Replacing nanobody residues at an anti-sigma-factor antagonist interface

The target was a putative anti-sigma-factor antagonist from Mycobacteriaceae: MCRQLATVVTVDGVIDEINLDRLTALALRFVIPEKPYILDLSHVESFATHAVSLLSAIDERCYHRDVEWALIAGEPVRRALQNCTMTFPLADSVPDAMHEFAERLEERRRLLPLLTKKTA

The starting binder was a nanobody: QVKLEESGGGLVQAGGSLRLSCAASERIPGVLLDAWFRQAPGAEREFVAVILWGSSDTYYADSVKGRFTISRDNAKVTVYLQMNNLKREDTAVYFCAVASLGRTSNRGYVKFYWGQGTQVTVSS

Predicted structure:
């Protein structure tokens, strides 16, 4: 219902060792139970390889709080992920992420009666 | 690759309690829900309980409402079934299941993962 809106956190510019801890702390504060989360890094111009720890922290917080999330990555972020063994829930855009969240909600609604169905 | 392992079954007297656990060997991407089913000797597998991902809403078969509770501990990648006030008709092999939404190219599909089952036997 009204709680189906997603929280969108957008970061522009550079993510590096100077700002990584502060950005991570801020981004984590917006992971709200029962609300999908989108981390939009599509306008990040520079992303250090060790900054993948931001993504790991979001992923862990979202999993712990039962929050679905999506990552909108630009080229610098995609390059950093090439050698990463972890996988993250990538989406092409905020609207696409919102559609995926809606699809999961619809699938849950469709599956529930099938699980509990009894034959007449 | 992903394995679900049930534990916590056993022999218990009527009126007693057991807690079943279902641990996944790793996180499953795209989880929609976790569920417990059971199968008594000579019967078809039947639904027991379900917990939805995201909302944590729960639903139960009428036969277990008020006695069983499903829950999830995401830090441990484990789903539980707390069974109280057990009756002889609860005797069965209990299976955990996970439904996930996977994608191949442009297609979404629902995939089910099943555990091997754990025996629960309720004696007089």
């Amino acid at each position: 219902m009204c709680r189906q809106l997603a929280t969108v956190v957008t970061v522009d510019g550079v993510i590096d060792e100077i700002n990584l801890d502060r950005l991570t702390a801020l981004a984590l504060r917006f992971v709200i139970p029962e609300k999908p989360y989108i981390l939009d890094l599509s306008h990040v111009e520079s992303f250090a390889t060790h900054a993948v720890s931001l993504l790991s922290a979001i992923d862990e917080r979202c999993y712990h709080r039962d929050v679905e999330w999506a990552l909108i990555a630009g080229e610098p972020v995609r390059r950093a992920l090439q050698n990463c063994t972890m996988t993250f829930p990538l989406a092409d855009s905020v609207p696409d992420a919102m559609h995926e969240f809606a699809e999961r909600l619809e699938e849950r609604r469709r599956l529930l009666p099938l699980l509990t169905k009894k034959t007449a | 690759q992903v394995k679900l392992e049930e534990s916590g079954g056993g022999l218990v007297q009527a009126g007693g309690s057991l807690r079943l656990s279902c641990a996944a060997s790793e996180r499953i991407p795209g989880v929609l829900l976790d569920a417990w089913f059971r199968q008594a000797p000579g019967a078809e597998r039947e639904f027991v309980a379900v917990i939805l991902w995201g909302s944590s809403d729960t639903y139960y078969a009428d036969s277990v409402k008020g006695r069983f509770t499903i829950s999830r501990d995401n830090a441990k990648v484990t789903v539980y079934l707390q069974m109280n006030n057990l009756k002889r008709e609860d005797t069965a092999v209990y299976f955990c299941a996970v439904a996930s939404l996977g994608r191949t190219s442009n297609r979404g599909y629902v995939k089910f993962y099943w555990g091997q089952g754990t025996q629960v036997t309720v004696s007089s």

The site combined a leucine-rich helical stretch of the target (L111, L112, L115), a charged stretch (E103, R104, E107, R108), and the surface around D59, Y63 and the loop residue D66. All three binder CDRs and parts of the framework touched it. Numbering runs sequentially along each chain, without an antibody scheme, and residues below belong to the binder unless marked as the target's.

All structures and binding effects here were predicted by computation, and none was measured. Each step made one or two replacements in the template, the best design so far, and was compared with it.

Step 1 paired L33F with G108P, which would probably improve binding. In CDR1, F33 lay against target L111 and L115 as the leucine had, while P108 in CDR3 grazed target E103, and F112 lost contact with target L115. The larger ring may have covered the leucines better, or proline may have stiffened the loop, but neither replacement was tested alone. Both entered the template.

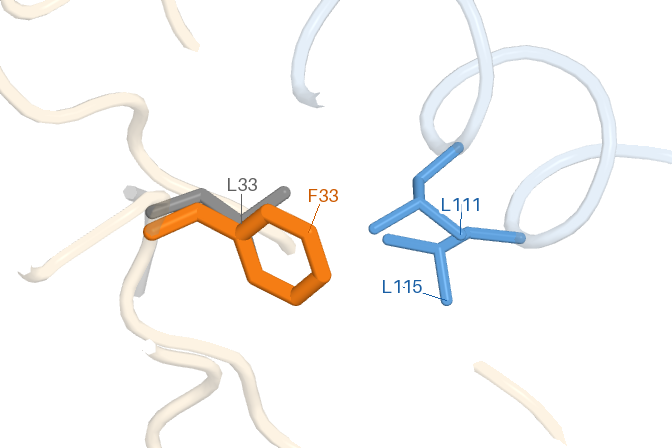
L33F beside target L111 and L115, with the old side chain gray, the new one orange and target residues blue. These views use one predicted model apiece and draw its polar contacts as dashes; only those that persist from model to model count as bonds in the text.

Step 2, L32N, was a large predicted regression from the template. L32 had rested against target R104, E107 and R108, with a backbone hydrogen bond to the last of these. The variant could not be placed reliably. Long charged side chains have hydrocarbon stems, which leucine plausibly suited better than a small polar amide.

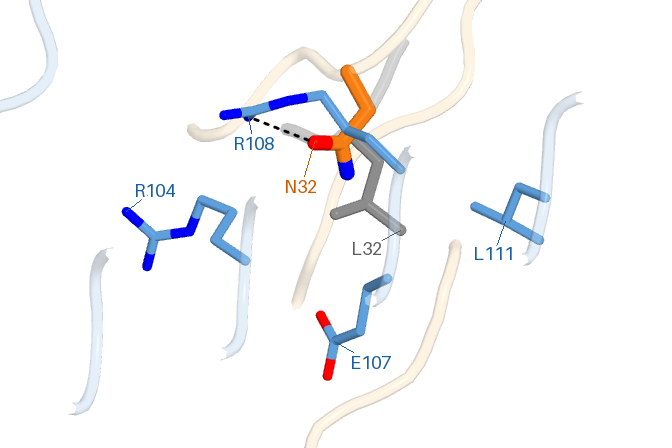
L32N among target R104, E107, R108 and L111.

In step 3, L52F was predicted to weaken binding greatly. L52 in CDR2 had only brushed target D66, whereas F52 pressed against target R108 and L112. V31 and L32 lost their backbone hydrogen bonds to target R108, suggesting that the ring disturbed this arginine.

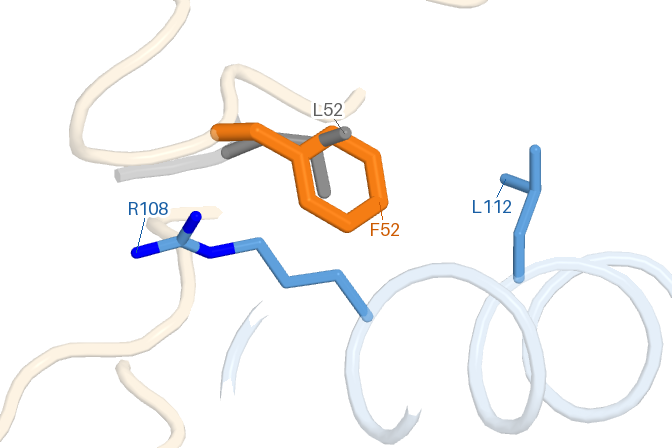
L52F near target R108 and L112.

In step 4, modeling suggested that L52R with S56N cost the binder affinity. N56 preserved the serine's hydrogen bond to target D66, but R52 lay against target R108, bringing like charges together. The backbone bonds from W53 to target R108 and from G54 to target D66 disappeared.

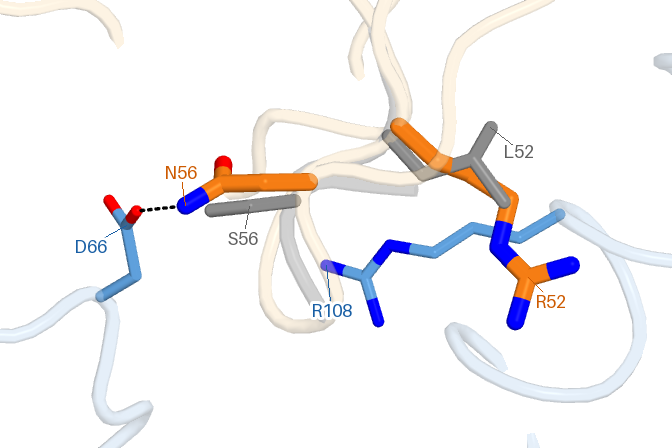
L52R and S56N with target D66 and R108.

Step 5, L32I with S55A, would probably compromise binding severely. I32 still touched target R108 but left target R104 and E107, and the backbone bonds at positions 31 and 32 were lost. A55, like the serine, skimmed target E34 and D66. Isoleucine's branch near the backbone was the likelier culprit, though it was not isolated.

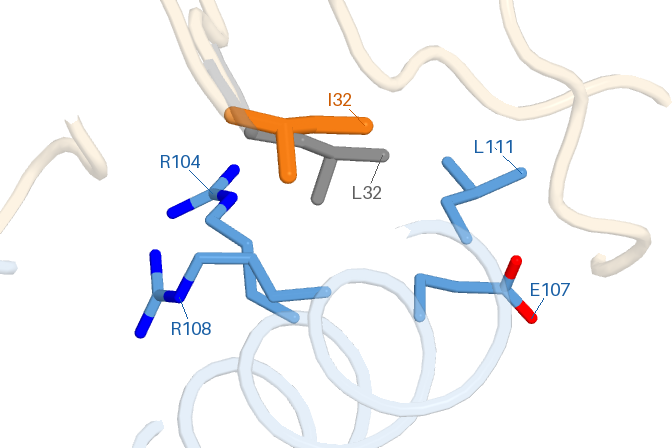
L32I among target R104, E107, R108 and L111.

Step 6, R27Y with L32F, was a computed setback. Y27 traded a salt bridge with target D59 for a hydrogen bond and broader packing, while F32 met target R108 and L111 and left target R104 and E107. The binder shifted and again lost its CDR1 backbone bonds to target R108, which the new packing apparently could not offset.

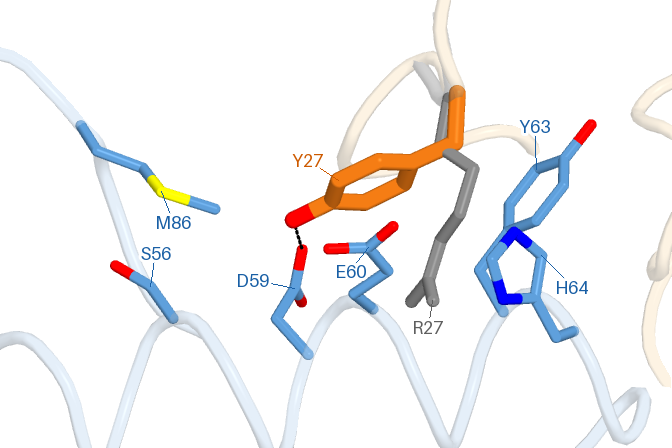
R27Y near target D59, E60 and Y63, with the old binder laid onto the new pose.

In step 7, G54K sharply weakened predicted binding, and no dependable pose emerged. G54 had bonded to target D66 through its backbone. Although lysine might seem a match for an aspartate, this turn may have needed glycine's small size or flexibility.

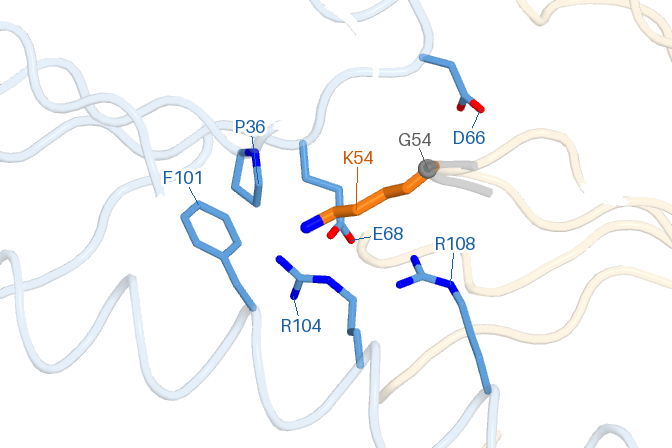
G54K laid onto the earlier pose, near target D66, E68 and R108.

With S55P and L101V in step 8, the modeled binder lost affinity. L101 had spanned target E103, R104 and E107, of which the shorter valine reached only R104. P55 stayed marginal, yet V31, L32 and W53 all lost backbone bonds to target R108. Lost reach or a constrained CDR2 could have been responsible.

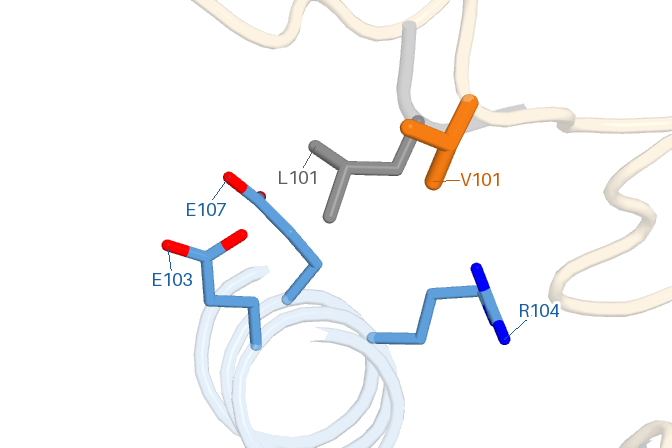
L101V beside target E103, R104 and E107.

Step 9, R27H, would probably impair binding. Arginine had formed a salt bridge with target D59 and leaned on target Y63. Histidine, shorter and mostly neutral, held no lasting contact, which suggested that length and charge mattered here.

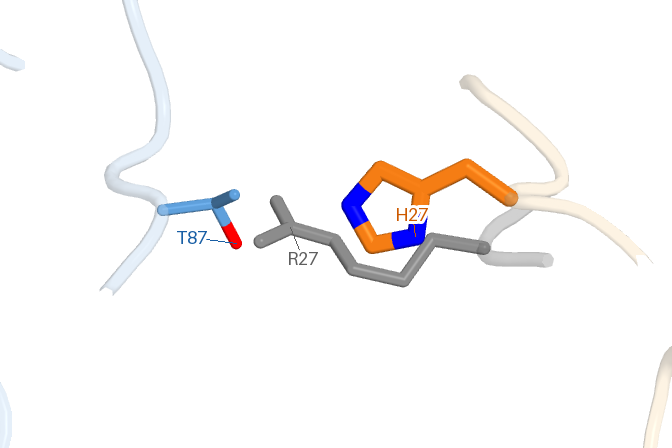
R27H with target T87, the old binder laid onto the new pose.

Step 10, L52R alone, fell far behind the template in the predictions. R52 again met target R108, while W53 lost its backbone bond to that residue and S56 its bond to target D66. The milder loss in step 4 suggested that N56 had cushioned the arginine's effect.

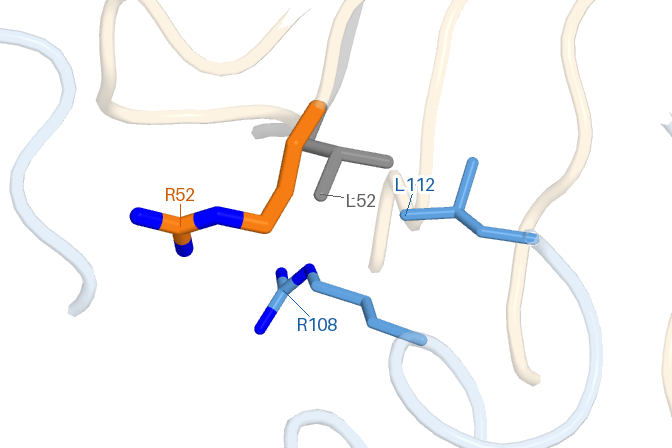
L52R near target R108 and L112.

In step 11, G54S with R103A was expected to weaken binding greatly, and the pose was uncertain. The pair altered the glycine that bonded to target D66 and removed the charge that paired with target E103. The result fitted a need for glycine at 54, although either replacement could have contributed.

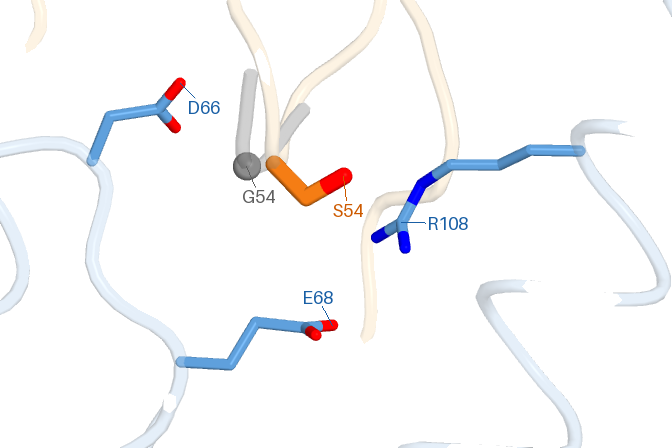
G54S laid onto the earlier pose, near target D66, E68 and R108.

In step 12, modeling suggested that the binder roughly retained its affinity upon S56Y and Y59W. Y56 exchanged a hydrogen bond with target D66 for packing, N74 gained a bond to that aspartate, and W59 covered target L112 as tyrosine had. Neither replacement was kept.

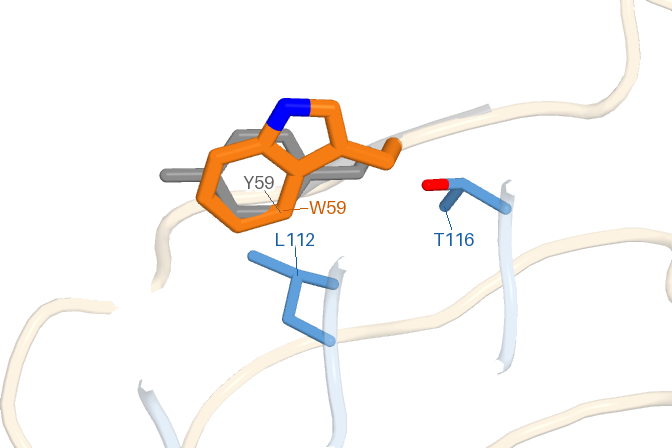
Y59W beside target L112 and T116.

Step 13, R27I with Y59W, would probably damage binding badly, and it gave no trustworthy pose. Since W59 had been tolerated in step 12, suspicion fell on isoleucine, which could not replace the salt bridge to target D59.

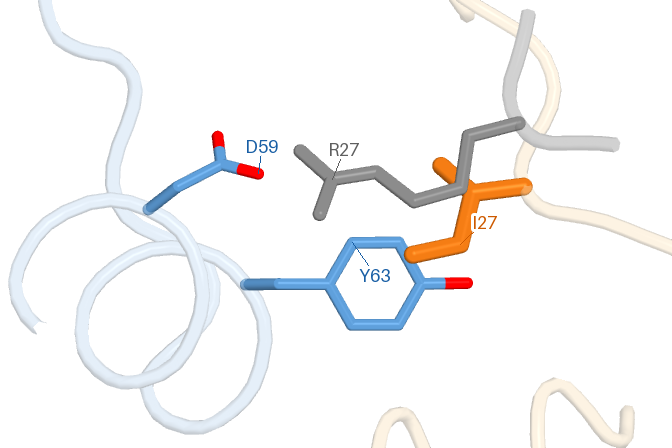
R27I with target D59 and Y63.

Step 14, S55T with Y59H, was computed to be about level with the template. T55 remained at the fringe near target D66, and H59 maintained contact with target L112, so position 59 seemed to accept various rings. The template remained that of step 1.

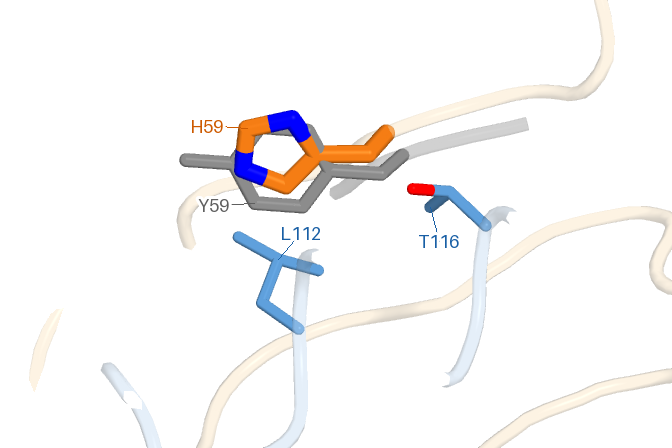
Y59H beside target L112 and T116.

In step 15, S55N with S56R strengthened predicted binding. N55 settled against target E34, which serine had only grazed, and R56 turned a hydrogen bond with target D66 into a salt bridge with added packing. Positive charge plausibly suited this acidic loop. Both replacements joined the template.

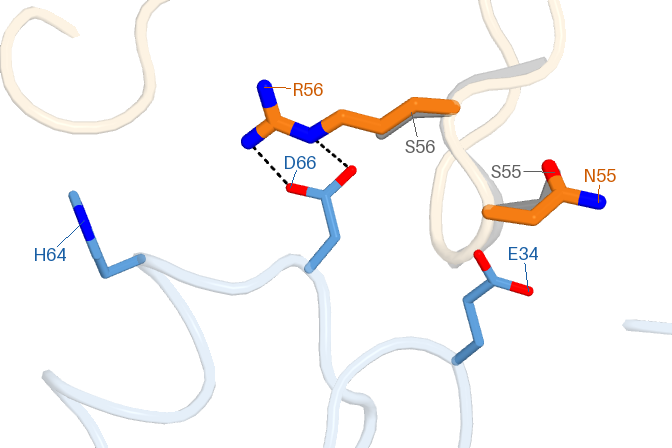
S56R and S55N near target E34, H64 and D66.

In step 16, modeling suggested that the binder gained affinity upon G30F. Glycine had scarcely reached target R104, whereas the ring lay against both that residue and target P89. It apparently filled unused space without costing other contacts, and it was carried forward.

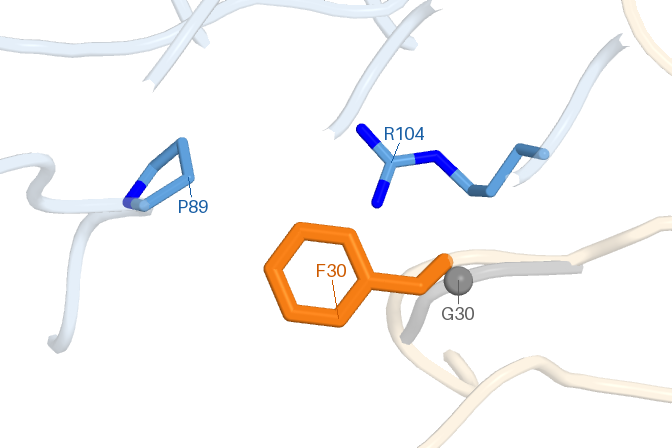
G30F with target P89 and R104.

Step 17, F30W with R103G, would probably reduce binding. W30 kept the phenylalanine's contacts and added target E68, but G103 gave up the salt bridge to target E103. That loss offered a reasonable explanation, though an oversized ring could not be excluded. Neither replacement was adopted.

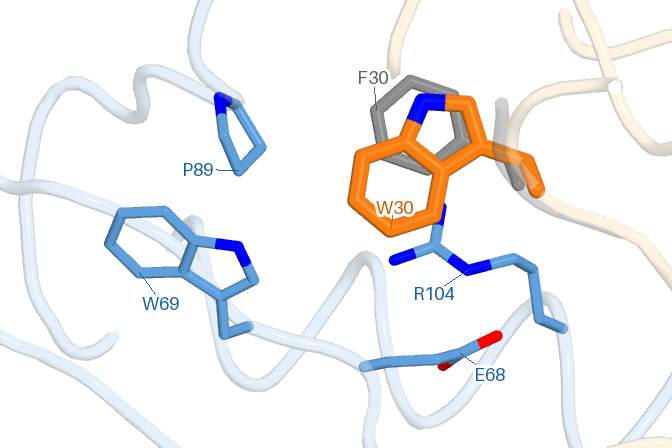
F30W among target E68, W69, P89 and R104.

Step 18, N55S with T104D, brought little predicted change, and the template stood. S55 loosened the contact with target E34, and position 104 had no stable contact before or after. This hinted that R56 had supplied most of the gain in step 15, unless D104 masked a loss.

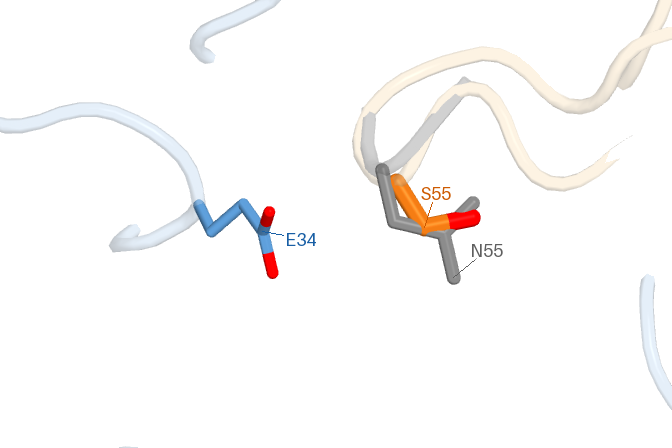
N55S beside target E34.

The best design came from step 16, carried G30F, L33F, S55N, S56R and G108P, and was predicted to bind far better than the start, with a confidently modeled interface: QVKLEESGGGLVQAGGSLRLSCAASERIPFVLFDAWFRQAPGAEREFVAVILWGNRDTYYADSVKGRFTISRDNAKVTVYLQMNNLKREDTAVYFCAVASLGRTSNRPYVKFYWGQGTQVTVSS

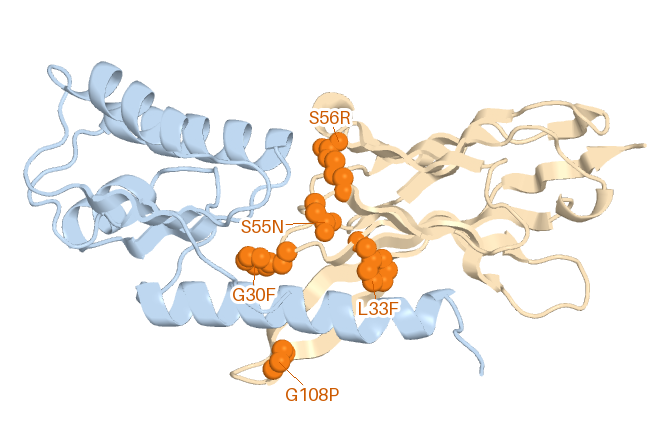
The final complex, with the target pale blue, the binder pale orange and side chains that differ from the start as orange spheres.

Overall, the predictions favored a binder that covered target L111, L112 and L115 with nonpolar or aromatic side chains (F33, F47, V50, Y59, V110) and set F30 against target P89 and R104. They favored arginines facing acids: R56 and R72 at target D66, R103 at target E103, and R27 at target D59 or, in the final model, target E60. Leucines at 32 and 101 suited the charged helix, and glycine at 54 suited the acidic loop, while positions 55 and 59 allowed some variety. The predictions argued against replacing R27, L32 or G54, and against enlarging L52. Added contacts did not pay when they came at the expense of the CDR1 backbone hydrogen bonds to target R108.